Nanobody substitutions against a DUF3224 domain-containing protein

The target is a DUF3224 domain-containing protein: MKATGTIEVKSWDEKTWDGRSYKEVEGRKLTEAHVQFGYAGDVSGVGSCRYLMYYGDDVAWTTAIEEITTDEGTLVLRHVGAYRSSVEAVIEIVDGTGKYLNARGAVTVNWAEDGSGTYTLEYEV

The starting nanobody, numbered sequentially along its chain, is: QLQLVESGGGLVQAGGSMRLSCAASRNIVNFMMGWHRQAPGKQRELVAKIFYEKTDYADSVKGRFTISRDNTKNTVYLQMNSLKVEDTAVYYCAAFVPMRVDEYWGQGTQVTVSS

None of these binders has been made or assayed, so every structure and binding effect described here is a computed prediction.

1. The first variant combines F31→Y in the binder's CDR1 loop with V101→F in CDR3. The starting design cannot be placed reliably on the target, so neither old residue has contacts to describe. The variant ranks far better and becomes the template, the design on which further substitutions are made. Y31 hydrogen-bonds to the backbone of target E113 and lies against D114, while F101 settles among target W12, M53, Y55, A60 and Y83. A large nonpolar ring suits this hydrophobic, aromatic patch and plausibly helps anchor the binder, although this comparison cannot divide the credit between the substitutions.

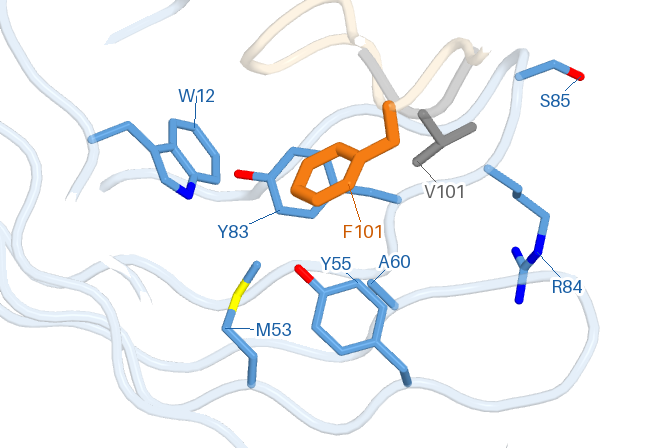
V101→F is shown near target W12, M53, Y55, A60 and Y83, with the old side chain gray, the new one orange and the target's residues blue. Only one of the repeated predictions is pictured each time, with dashes for its possible hydrogen bonds; only those that persist from model to model count as bonds in the text.

2. M99→W changes a CDR3 methionine that touches target W12, F37, Y51, Y83 and W111. The ranking is essentially unchanged, and the template keeps M99. In a shifted pose, the tryptophan contacts target V9, W12, W111 and G115 and hydrogen-bonds to the G115 backbone. Meanwhile, binder P98 loses target V9, and binder F101 loses target W12. The bulkier side chain seems to be accommodated by rearrangement, with gains and losses roughly cancelling.

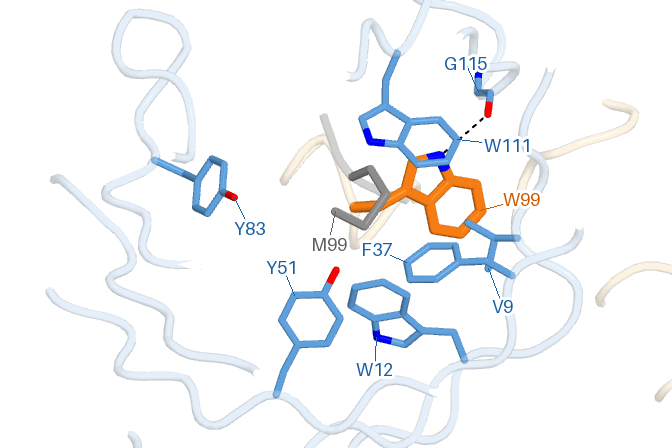
M99→W is shown with target V9, W12, F37, Y51, Y83, W111 and G115.

3. F101→L puts a branched aliphatic side chain in place of the ring that meets target W12, M53, Y55, A60 and Y83. This is expected to hurt, so F101 stays. Leucine reaches only target Y83, although binder M99 picks up a contact with target V9. Hydrophobicity alone appears insufficient here, probably because leucine lacks the breadth to span the patch.

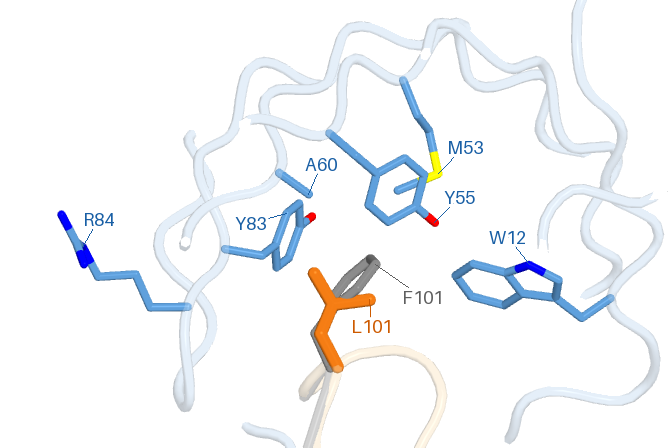
F101→L is shown beside target W12, M53, Y55, A60 and Y83.

4. F51→S in CDR2 is paired with E103→Q in CDR3. In the template, F51 rests against target V9 and S11, and E103 forms a salt bridge with target K23. The pair ranks worse and is set aside. S51 makes no lasting contact, and Q103 only grazes target K23. One substitution removes a nonpolar surface and the other removes the charge that complements the lysine, so either or both could account for the decline.

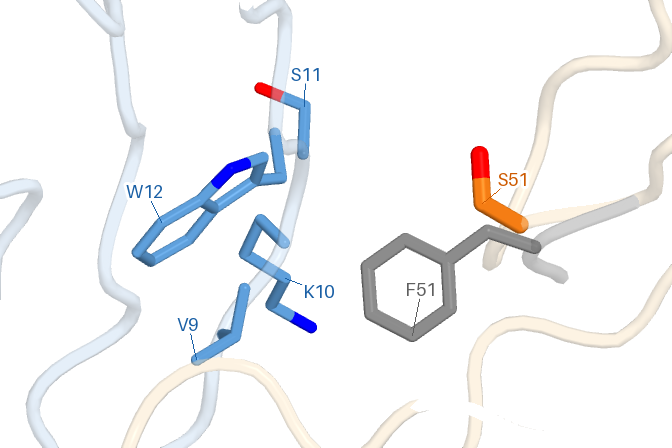
F51→S is shown along target V9, K10, S11 and W12.

5. N30→I replaces a CDR1 asparagine that hydrogen-bonds to the backbone of target D114 and sits against G115. The variant ranks far worse, and N30 is retained. With isoleucine, the binder no longer has a reliable predicted position on the target. Isoleucine has no side-chain group for hydrogen bonding and branches close to the backbone, so it may fit poorly against this target loop. Without a dependable structure, that explanation remains tentative.

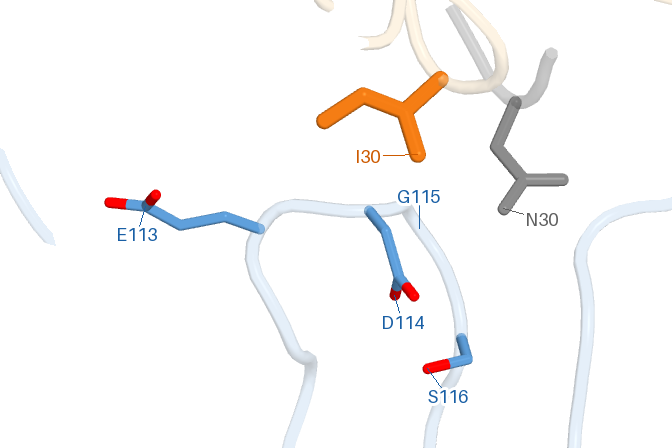
N30→I is shown with target E113, D114, G115 and S116.

6. Y31→V alters the neighbouring binder position, where tyrosine hydrogen-bonds to the backbone of target E113 and leans on D114. The substitution is expected to help, and V31 enters the template. Valine makes only glancing contact with target D114, so its own contacts do not explain the gain. A smaller residue may let CDR1 sit more comfortably against the target loop. A hydrogen bond in a model is therefore no guarantee that a residue is the best choice for its position.

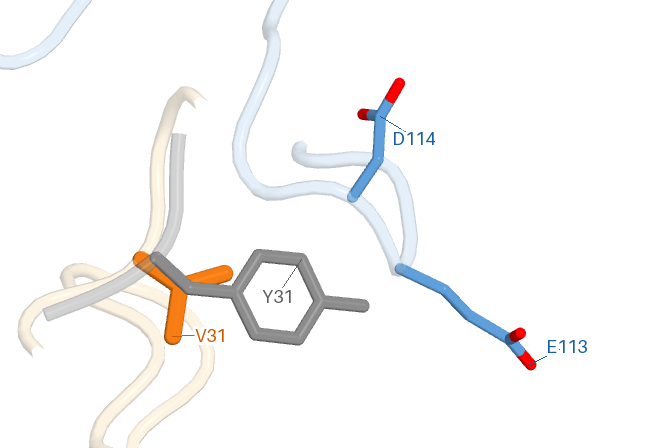
Y31→V is shown next to target E113 and D114.

7. This variant carries F51→T in CDR2 and P98→V in CDR3. In the current template, F51 touches target V9, S11 and W12, and P98 touches target V9 and W12. It ranks worse, and neither substitution is kept. T51 retains target S11 and hydrogen-bonds to the K10 backbone, while V98 retains only target W12. Elsewhere, binder N30 gains target S116, and binder M99 exchanges target Y51 for V9. Binder R26 loses its salt bridge with target E113, and binder F96 loses target W12. Reduced packing around target V9 and W12 is a plausible cost, but the effects are widespread and cannot be assigned to one substitution.

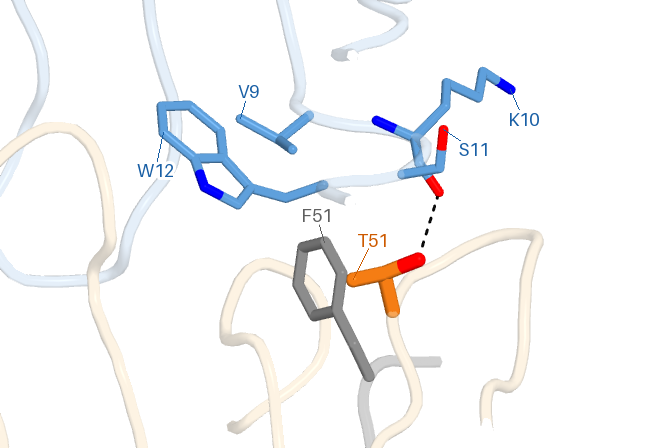
F51→T is shown against target V9, K10, S11 and W12.

8. M99→L exchanges the methionine lying among target W12, F37, Y51, Y83 and W111 for a hydrophobic residue of similar size. It is expected to hurt considerably, leaving the template unchanged. Leucine keeps those contacts except Y83. Binder F96 loses target W12, while binder Y52 and V97 gain packing with target V9 and E113, respectively. These modest changes hardly explain so large a drop. Since tryptophan is tolerated, the position may need a reach that the shorter, branched leucine lacks.

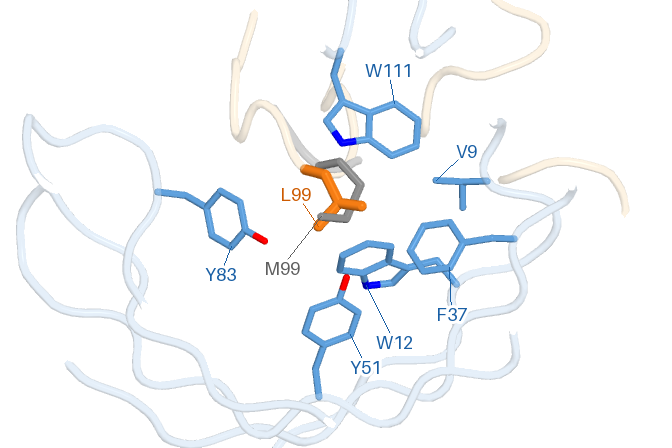
M99→L is shown among target V9, W12, F37, Y51, Y83 and W111.

9. V97→Y and P98→L change adjacent CDR3 residues. V97 only brushes target E113 and G115, whereas P98 lies against target V9 and W12. Together they rank far worse and are dropped. Y97 still only brushes target E113, and L98 keeps the proline's partners. However, binder Y52 loses its hydrogen bond to the backbone of target V9, and binder M99 loses target Y51. Removing proline's backbone restraint, adding bulk, or both may disturb how the loop sits.

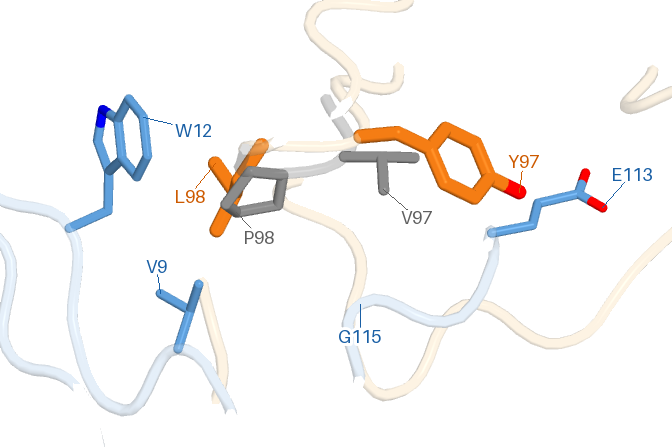
V97→Y and P98→L are shown with target V9, W12, E113 and G115.

10. Y52→T replaces a CDR2 tyrosine that hydrogen-bonds to the backbone of target V9 and rests on K10. The variant ranks better and becomes the template. Threonine hydrogen-bonds to the backbone of target K10 instead. A short polar residue may suit close approach to this strand, making a hydrogen bond without needing room for a ring.

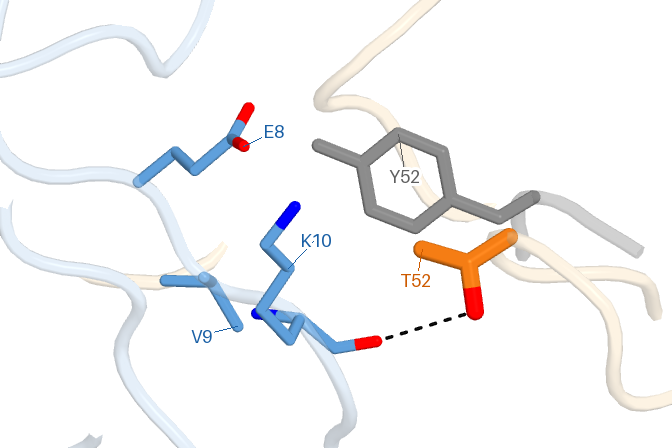
Y52→T is shown beside target E8, V9 and K10.

11. F101→P substitutes proline for the phenylalanine contacting target W12, M53, Y55, A60 and Y83. The result ranks far worse, so the template keeps F101. The binder adopts a different pose, in which P101 merely skims target Y55 and G56. Proline both removes the aromatic surface and restricts the backbone, which probably prevents CDR3 from engaging the patch as before.

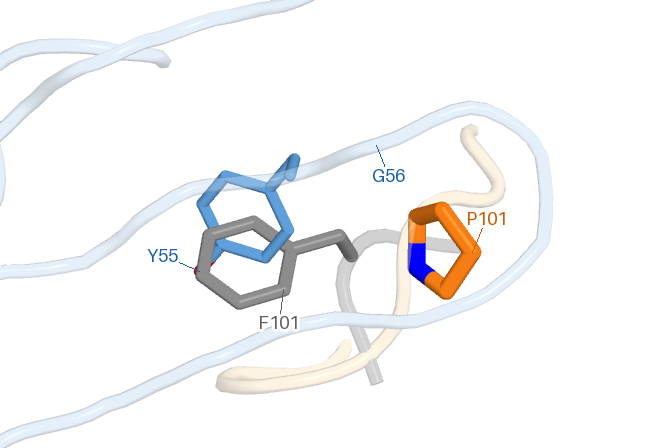
F101→P is shown near target Y55 and G56, with the old binder laid onto the new pose.

12. R26→Y in CDR1 accompanies R100→K in CDR3. R26 forms a salt bridge with target E113 and hydrogen-bonds to its backbone. R100 hydrogen-bonds to the backbone of target W111 and lies along W111, A112 and E113. The combination is expected to hurt and is not carried forward. Both backbone hydrogen bonds survive, and Y26 adds contact with target D114, but the salt bridge disappears and K100 no longer lies against target E113. Looser engagement of that glutamate is a likely cause, to which either substitution could contribute.

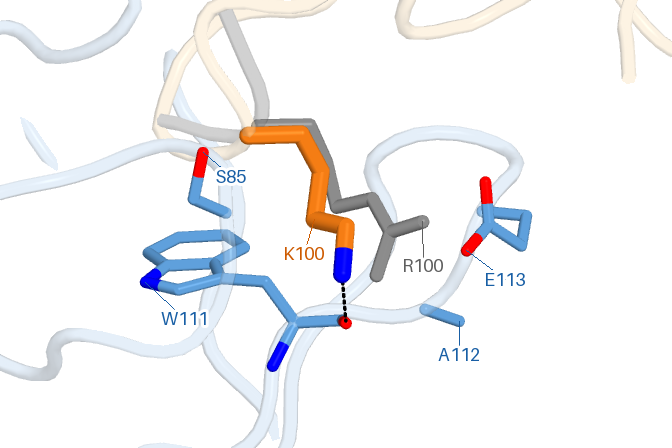
R100→K is shown with target S85, W111, A112 and E113.

13. F101→I places isoleucine where the ring meets target W12, M53, Y55, A60 and Y83. This variant ranks worse, and the template stands. Isoleucine touches only target A60 and Y83, and binder M99 trades target Y51 for V9. As with leucine, a smaller aliphatic group seems to cover too little of the patch.

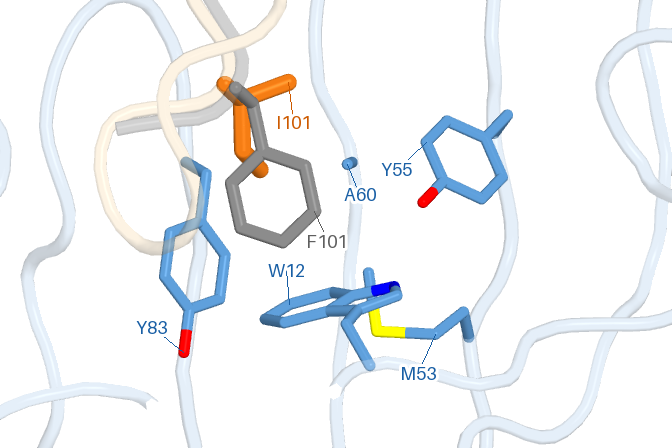
F101→I is shown among target W12, M53, Y55, A60 and Y83.

14. F96→Q and D102→H both lie in CDR3. F96 rests against target W12 and K23, while D102 has no consistent partner. The pair is expected to hurt greatly, and neither is adopted. Q96 hydrogen-bonds to target K23 but leaves W12, and H102 remains without steady contact. Binder F51, R100 and F101 also lose packing with target W12, W111 and Y55, respectively. Loss of the ring is the more obvious suspect, though an indirect effect of H102 cannot be excluded.

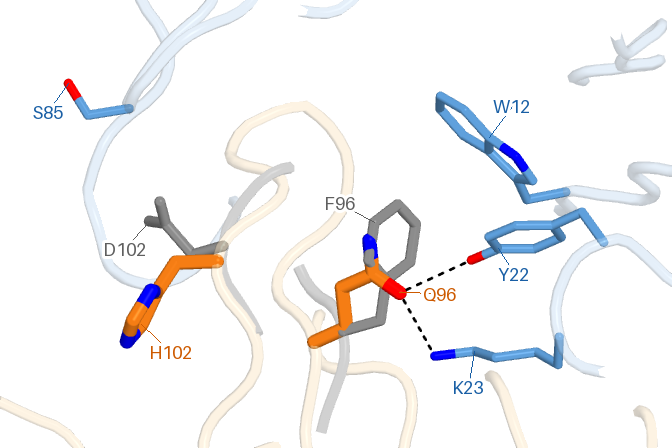
F96→Q and D102→H are shown with target W12, Y22, K23 and S85.

15. F96→G, made alone, removes the side chain that contacts target W12 and K23. It ranks far worse, and F96 stays. Glycine has no stable contact with the target, and binder F101 loses target W12 and M53. This variant isolates the importance of position 96. The ring probably supports neighbouring packing as well as making its own, and glycine's flexibility may add to the cost.

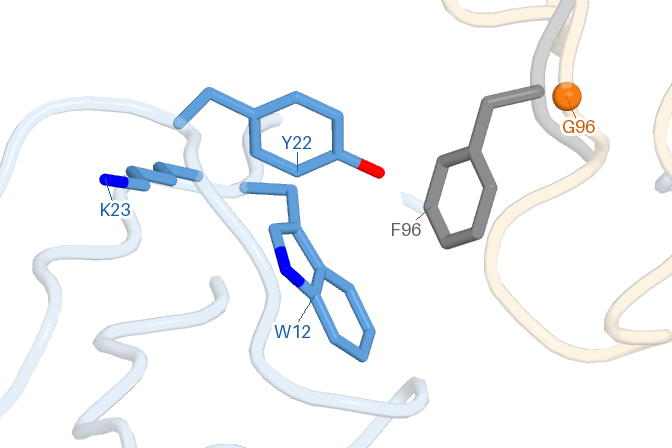
F96→G is shown beside target W12, Y22 and K23.

16. F96→S is combined with F101→Y. In the template, F96 touches target W12 and K23, and F101 touches target W12, M53, Y55, A60 and Y83. The variant ranks far worse and is discarded. S96 scarcely reaches target K23, Y101 keeps the patch except W12, and binder M99 loses target Y51. Because removing the F96 ring is costly by itself, this result cannot tell us whether tyrosine alone would be acceptable at 101.

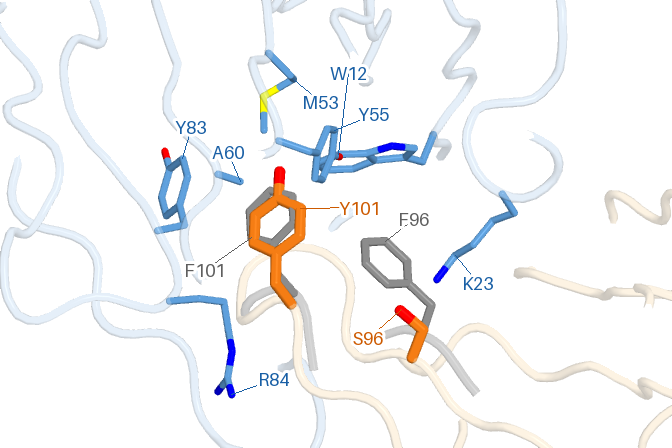
F96→S and F101→Y are shown with target W12, K23, M53, Y55, A60 and Y83.

17. R100→W replaces the arginine that runs along target W111, A112 and E113 and hydrogen-bonds to the W111 backbone. The substitution is expected to hurt substantially, so R100 remains. Tryptophan still touches target W111 and A112, but loses both the hydrogen bond and the E113 contact. A flexible, positively charged side chain probably suits this stretch, next to an acidic loop, better than a rigid ring does.

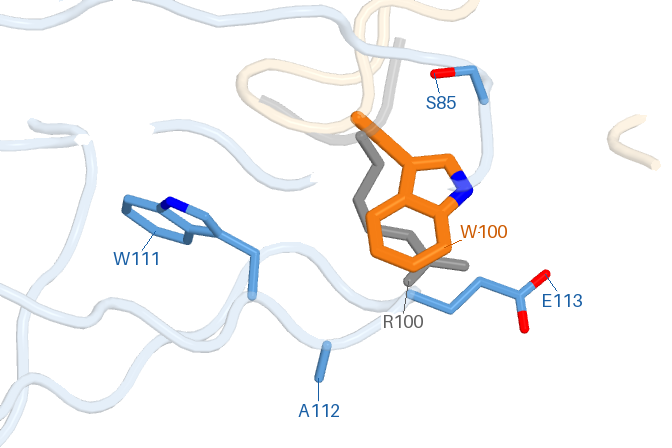
R100→W is shown near target S85, W111, A112 and E113.

18. F101→S puts a small polar residue at the position contacting target W12, M53, Y55, A60 and Y83. It ranks far worse, and the template is unchanged. Serine retains only target Y83. Binder F51 loses target W12, and binder M99 loses target Y51 and Y83 while gaining V9. Serine offers even less nonpolar surface than leucine or isoleucine, which may explain the larger penalty and the loosening of nearby contacts.

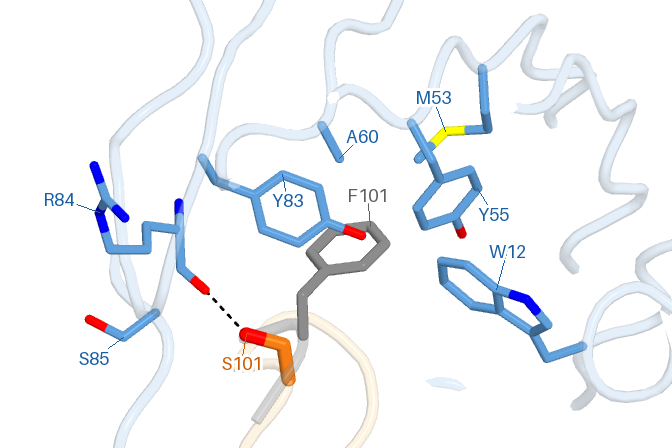
F101→S is shown with target W12, M53, Y55, A60 and Y83.

The best design overall is variant 10, which differs from the start by F31→V, Y52→T and V101→F. It ranks far better than the start, and its interface is predicted with moderate confidence.

Its sequence is: QLQLVESGGGLVQAGGSMRLSCAASRNIVNVMMGWHRQAPGKQRELVAKIFTEKTDYADSVKGRFTISRDNTKNTVYLQMNSLKVEDTAVYYCAAFVPMRFDEYWGQGTQVTVSS

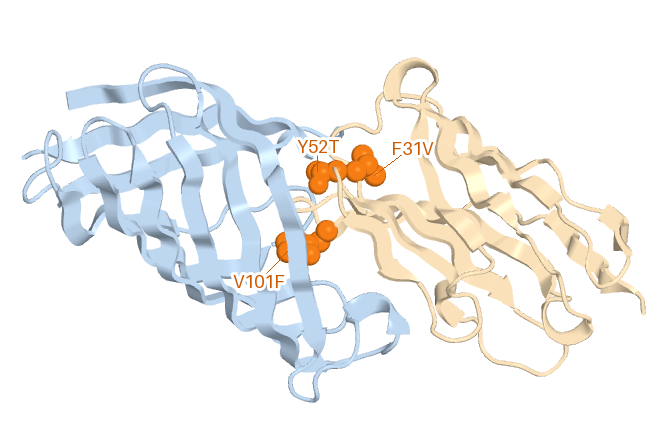
The whole final complex is shown with the target pale blue, the binder pale orange and the side chains that differ from the start as orange spheres.

Against this target, the predictions favor a binder whose CDR3 covers the hydrophobic surface around target W12. Binder F96, P98, M99 and F101 all meet that tryptophan, joined by M32 and F51 from the other loops. Phenylalanine is preferred at 96 and at 101, where it spans target M53, Y55, A60 and Y83 as well. Position 99 appears to need a long hydrophobic side chain, with methionine and tryptophan ranking alike. Keeping F51 and P98 is also favored, although the evidence comes only from paired substitutions.

Around this core, the predictions favor polar residues that meet the target's backbone or complement its charges. Binder T52 and R100 hydrogen-bond to the backbones of target K10 and W111, and binder N30 sits against target G115. Binder R26 and E103 form salt bridges with target E113 and K23, though neither is varied alone. Binder K49 and K54, which are never varied, pair with target S21 and D13. At binder positions 31 and 52, compact valine and threonine, respectively, are preferred to tyrosine.

The changes to avoid in the binder, according to these predictions, are removing the ring at 96 or 101 and placing leucine at 99, isoleucine at 30 or tryptophan at 100.